Mutating a nanobody against glycine cleavage system protein H

The target is glycine cleavage system protein H from Niastella: MSKSKFVKRDLYYTNDHEWIDYQGSVAYVGICEFKLKGIKQVHQMLFPEMLGVMKKGEVIATIHYEDYKISIHMPVDGKIVSINEALLPEGNNLLLTQPENNGWVALIVPSQPYERKGLLQPEQYRIFTKRKF

The starting binder is a nanobody: QVQLQESGGGLVQPGGSLRLSCAASGDVDSIRRMGWYRQSPGKQRELVATIMSNGNTAHVYSVKGRFTISRENAKNAWYLQMNSLKPEDTGVYYCHAFDSSRRESWGQGTQVTVSS

The site spans target strand residues Y22, Q23, V26, Y28, V81, S82 and L107, helix residue E85, and loop residues K5, V7, K8, D10, G24, S25, N102, W104 and Y114. Numbering runs sequentially along each chain, without an antibody scheme. All structures and binding changes here are computed, not measured. Each design mutates the current lead, initially the starting nanobody, and is compared with it.

What follows from R to L at position 33 in CDR1, with M to Q at position 52 in CDR2?

Prediction: Affinity increases greatly, and this becomes the current lead. L33 gives up arginine's hydrogen bond to the target's Q23 backbone but lies against both Q23 and Y28. Binder Q52 touches Y28, as methionine did. Leucine plausibly suits the aromatic surface, though neither mutation can take sole credit.

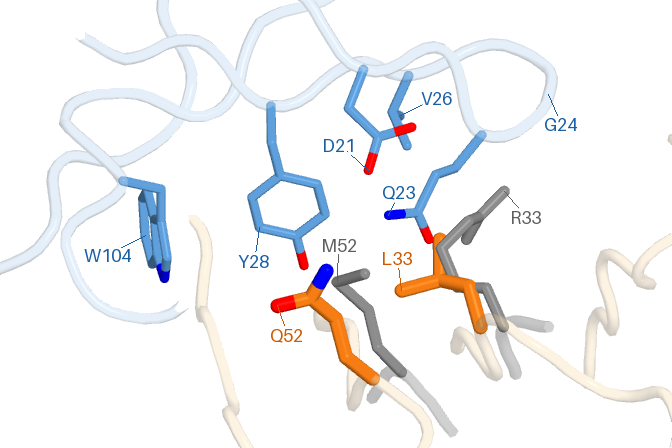
R to L at position 33 and M to Q at position 52 near target Q23 and Y28, with old side chains gray, new ones orange and target residues blue. Throughout, dashed lines are the polar contacts of just the one model drawn; the description keeps to bonds found in a majority of the models.

How does S to W at position 53, in CDR2, fare?

Prediction: It scores level with the current lead and is not kept. Neither side chain holds a steady contact with the target, so the added ring seems to go unused here.

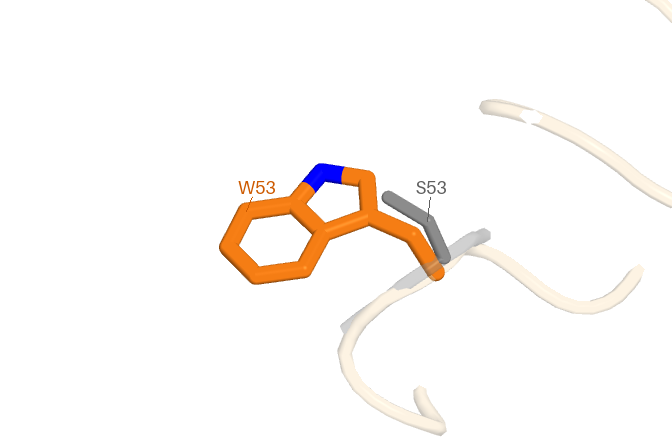
S to W at position 53, with no target residue close enough to draw.

What about S to N at position 100 and R to P at position 102, both in CDR3?

Prediction: Affinity decreases. N100 only grazes target V7 and K8, where serine had no lasting contact. Proline forfeits arginine's salt bridge to target D10 and hydrogen bond to Y114, which may outweigh relief from repulsion by the target's R116.

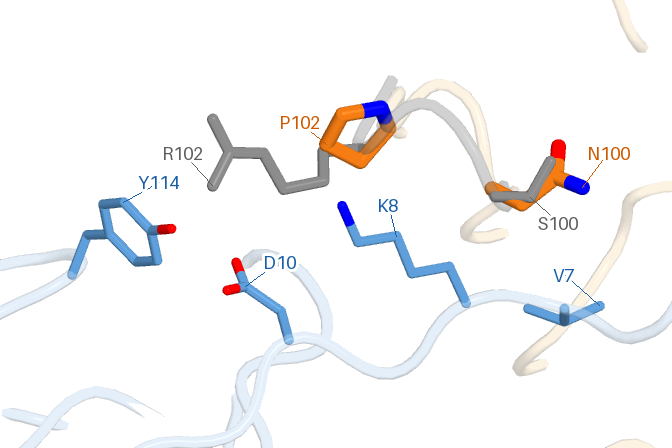
S to N at position 100 and R to P at position 102, near target V7, K8, D10 and Y114.

What does F to Y at position 98, in CDR3, do?

Prediction: The design scores below the current lead. Both rings rest against target Q23 and G24, so the contacts do not explain the added hydroxyl's cost.

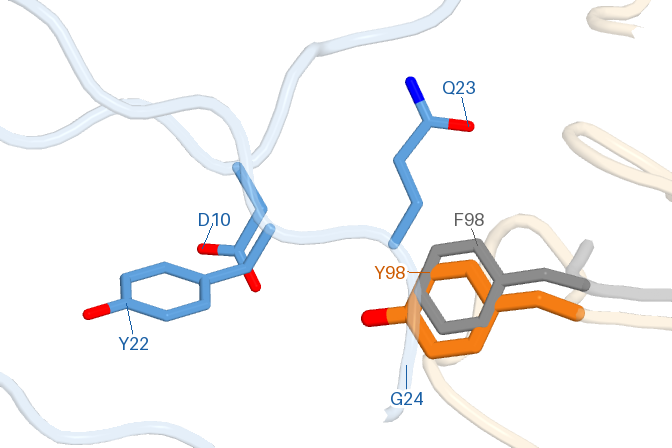
F to Y at position 98, near target Y22, Q23 and G24.

What happens with R to Q at position 32, in CDR1?

Prediction: A gain, making this the current lead. Arginine touched target V7 and formed a salt bridge with D21. Glutamine loses that bridge but fits against V7 and K8, hydrogen bonding to Q23 and the K8 backbone. A shorter, neutral amide may be more comfortable beside the target's lysine.

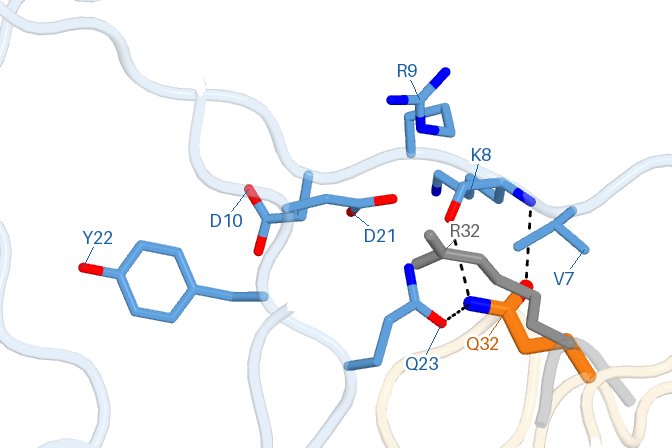
R to Q at position 32, near target V7, K8, D21 and Q23.

How does L to D at position 33 compare?

Prediction: Affinity falls sharply. Leucine lay against target Q23, whereas with aspartate the binder cannot be placed reliably. Burying a negative charge here may be costly, but no trustworthy contacts are available to check that.

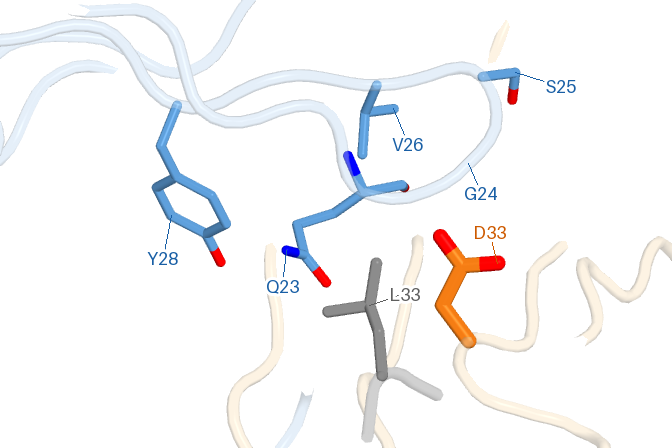
L to D at position 33, near target Q23, V26 and Y28.

What comes of T to E at position 57 in CDR2, with F to L at position 98?

Prediction: A loss. Binder residue 57 only brushes target W104 in either form, and L98 still meets target Q23 and G24. Leucine may cover them less well than a flat ring, but the glutamate could also be responsible.

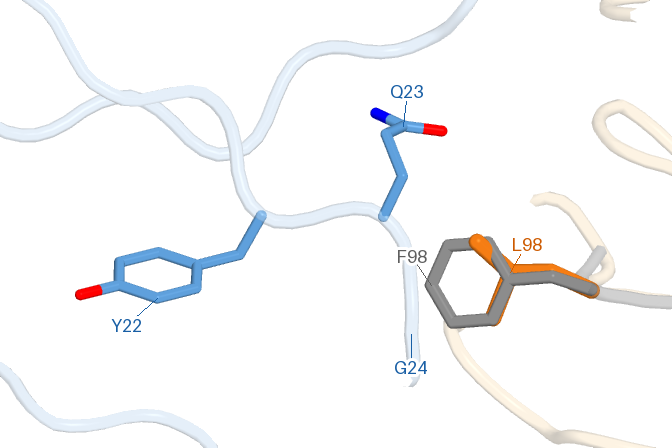
F to L at position 98, near target Y22, Q23 and G24.

What is the effect of A to I at position 58, in CDR2?

Prediction: The design scores far below the current lead. Alanine sat against target W104, and isoleucine reaches Y28 and L107 too. However, hydrogen bonds from binder N56 to target N102 and from binder H59 to target S82 disappear. The branched side chain probably wedges the surfaces apart.

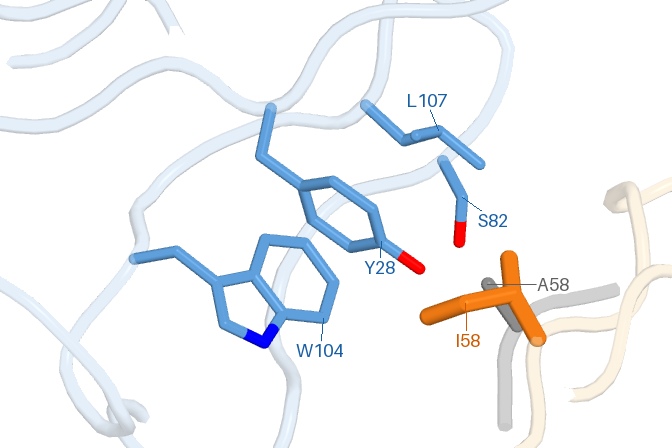
A to I at position 58, near target Y28, S82, W104 and L107.

And F to S at position 98?

Prediction: Affinity decreases greatly. Serine hardly reaches target Q23 and G24, which phenylalanine covered. This suggests the turn needs a large side chain over it.

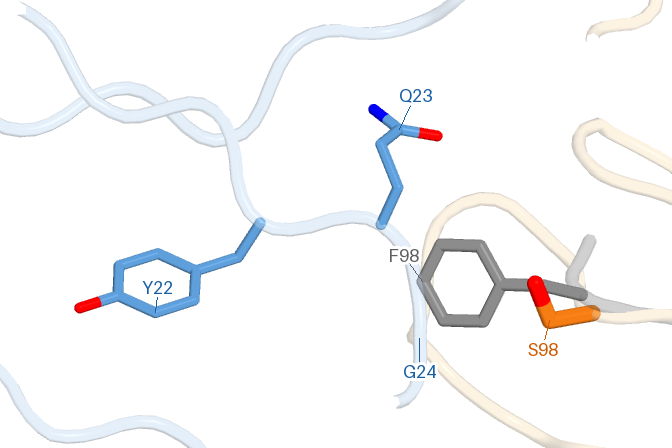
F to S at position 98, near target Y22, Q23 and G24.

What if S to W at position 53 is combined with F to Y at position 98?

Prediction: Affinity increases, and both mutations enter the current lead. W53 settles against target K5 and V7, which serine only skimmed, while Y98 stays on target Q23 and G24. Binder D29 and I31 gain backbone hydrogen bonds to target K5.

The indole may help hold the target's N-terminal segment in place. Neither mutation helped alone, but those designs still had binder R32, so the gain could depend on the pairing, on Q32, or on both.

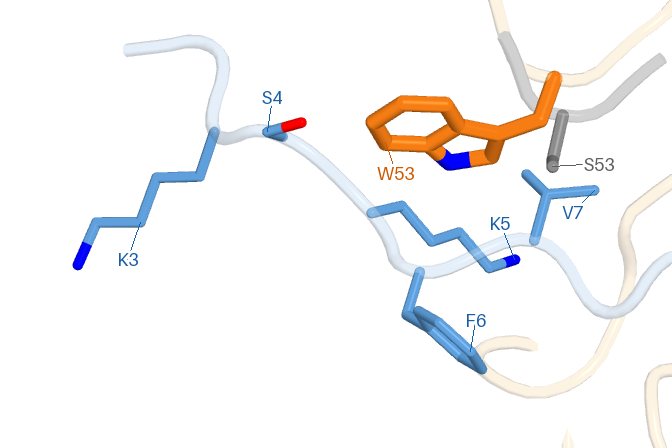
S to W at position 53, near target residues K3 through V7.

Where does D to F at position 29, in CDR1, leave the design?

Prediction: Affinity is essentially unchanged, and the current lead stays. Both residues hydrogen bond to target K5 through their own backbone, which likely makes the side chain unimportant.

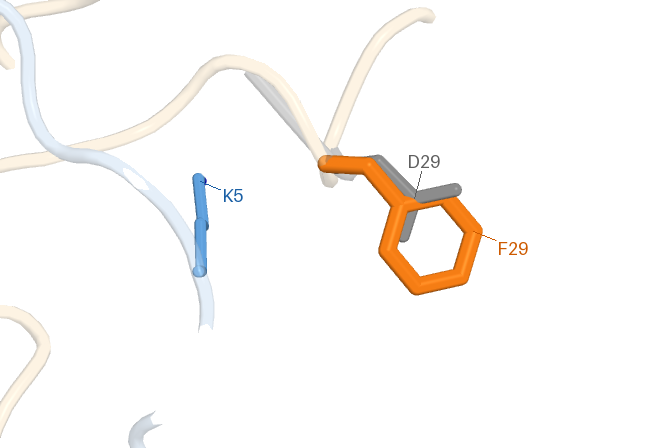
D to F at position 29, near target K5.

What does Q to G at position 52 bring?

Prediction: It scores below the current lead. Glycine loses glutamine's contact with target Y28. Binder T50 also loses its hydrogen bond to Y28, and binder A58 its contact with target W104. The side chain at 52 appears to support the surrounding fit.

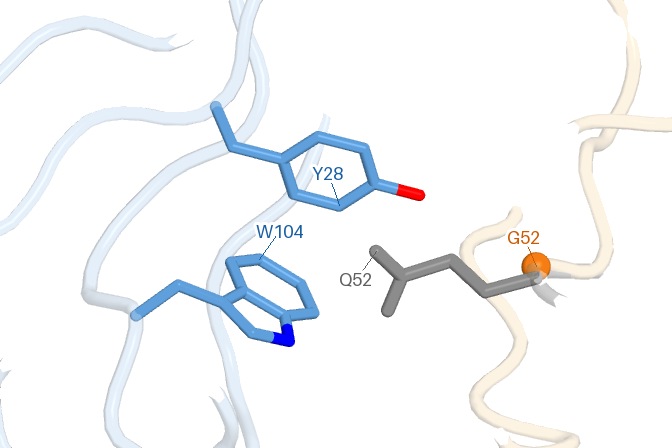
Q to G at position 52, near target Y28 and W104.

How do W to K at position 53 and E to Q at position 104, in CDR3, fare together?

Prediction: Affinity decreases. K53 keeps touching target K5 and bonds to the S4 backbone, but leaves V7, and the CDR1 backbone bonds to K5 vanish. Binder Q104 retains glutamate's hydrogen bond to the target's S25 side chain but loses the one to its backbone. Either mutation could account for the drop.

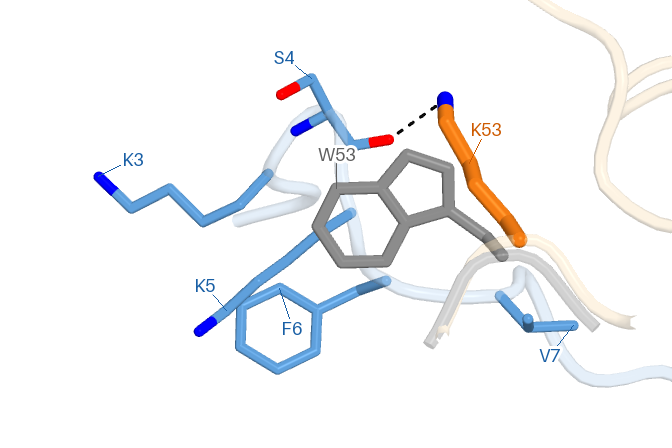
W to K at position 53, near target residues K3 through V7.

What about N to Y at position 56, in CDR2?

Prediction: The result is a loss. Tyrosine leans on target N102 without the hydrogen bond asparagine made, and binder D29 and I31 release target K5. A compact polar partner seems to suit N102 better than a bulky ring.

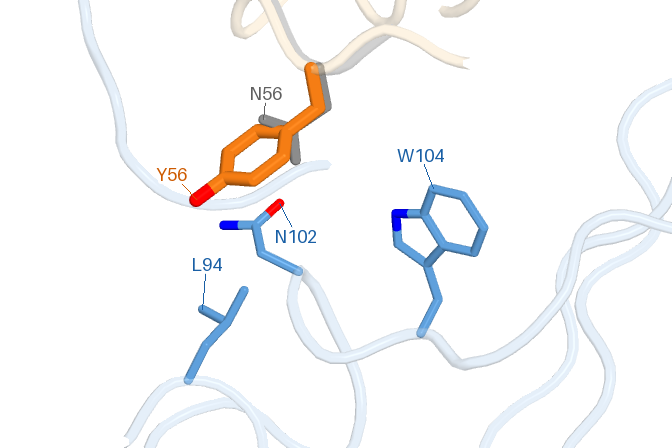
N to Y at position 56, near target L94, N102 and W104.

What follows from S to L at position 30 in CDR1, with S to Y at position 100?

Prediction: The pair scores below the current lead. L30 loses serine's faint contact with target K5, while Y100 turns a glancing contact with target K8 into a fuller one. Binder E104 fits less closely against target S25. The contacts do not single out a cause.

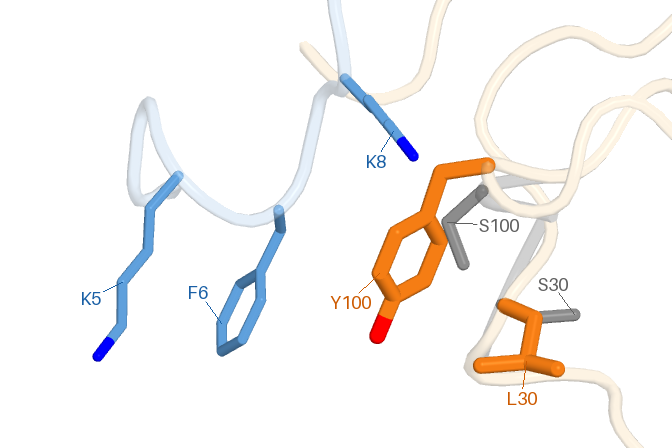
S to L at position 30 and S to Y at position 100, near target K5, F6 and K8.

What happens with R to S at position 102 and E to L at position 104?

Prediction: A large loss. S102 replaces arginine's repulsion from target K8 with a hydrogen bond but gives up the salt bridge to D10. Binder L104 scarcely meets target G24 and S25 and cannot form glutamate's hydrogen bonds to S25. Losing these polar anchors probably drives the decline.

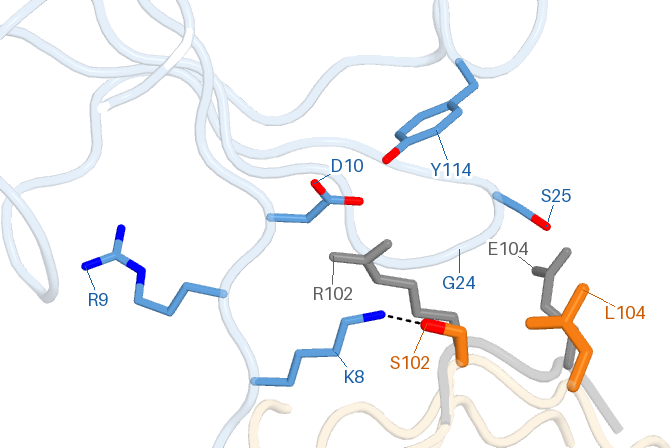
R to S at position 102 and E to L at position 104, near target K8, D10, G24 and S25.

How do L to V at position 33 and H to N at position 59, in CDR2, compare?

Prediction: Affinity drops steeply. V33 touches target Q23 instead of Y28, while N59 preserves the backbone hydrogen bond to target S82. Binder T50 loses its bond to Y28, and binder A58 leaves target W104. Valine may be too short for this patch, though its effect is not isolated.

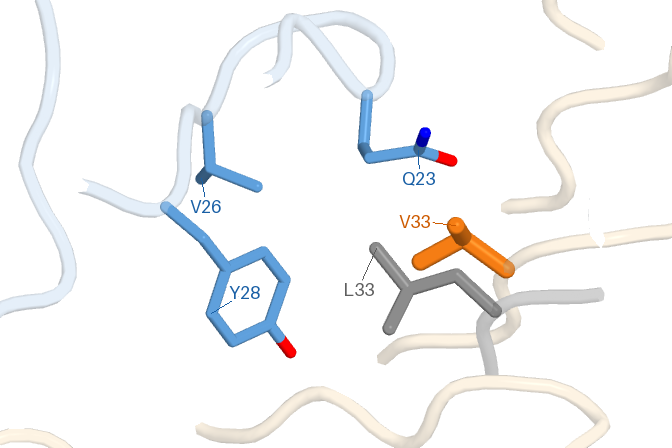
L to V at position 33, near target Q23, V26 and Y28.

What does T to Y at position 57 do alongside E to L at position 104?

Prediction: The design scores far below the current lead. Y57, like threonine, only brushes target W104. Binder L104 again loses the hydrogen bonds to target S25. Since both designs containing it fall sharply, leucine is the likelier cause, although it is never tested alone.

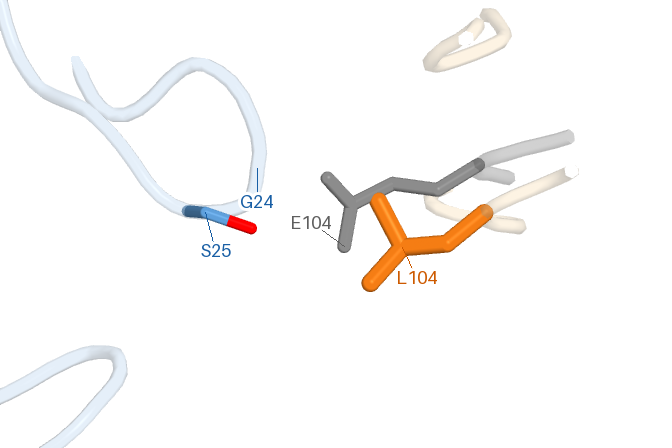
E to L at position 104, near target G24 and S25.

The best design overall carries Q32, L33, Q52, W53 and Y98, has a confidently modelled interface, and is predicted to bind far better than the start: QVQLQESGGGLVQPGGSLRLSCAASGDVDSIQLMGWYRQSPGKQRELVATIQWNGNTAHVYSVKGRFTISRENAKNAWYLQMNSLKPEDTGVYYCHAYDSSRRESWGQGTQVTVSS

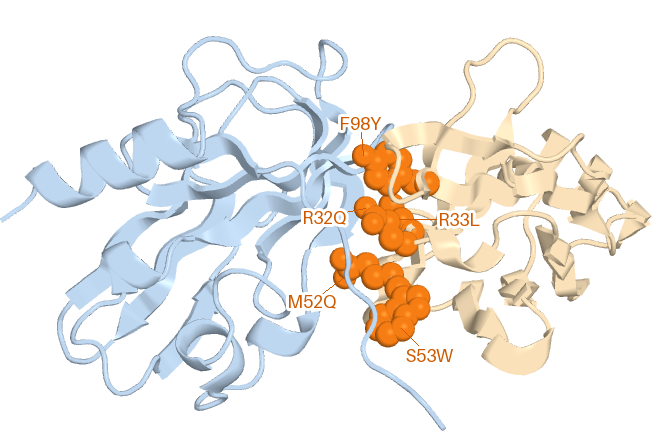
The final complex, with the target pale blue, the binder pale orange and side chains that differ from the start as orange spheres.

Around target Y28 and W104, the predictions favor a close fit from the binder: leucine at 33, a side chain that reaches Y28 at 52, and small alanine at 58. They favor an aromatic ring at 98 over the target's Q23 and G24. With binder Q32 and Y98 present, they also favor tryptophan at 53 against target K5 and V7.

The favored polar pairings are binder Q32 with target Q23 and the K8 backbone, binder N56 with target N102, binder R102 with target D10, and binder E104 with target S25, though evidence for the last two comes from paired mutations. The model also retains backbone bonds from binder H59 and Y61 to target S82 and V81, and a salt bridge from binder K64 to target E85.

On the binder, the predictions argue against aspartate at 33, added bulk at 56 or 58, very small residues at 52 or 98, and probably leucine at 104. Extra hydrophobic contact is not favored where it costs existing hydrogen bonds.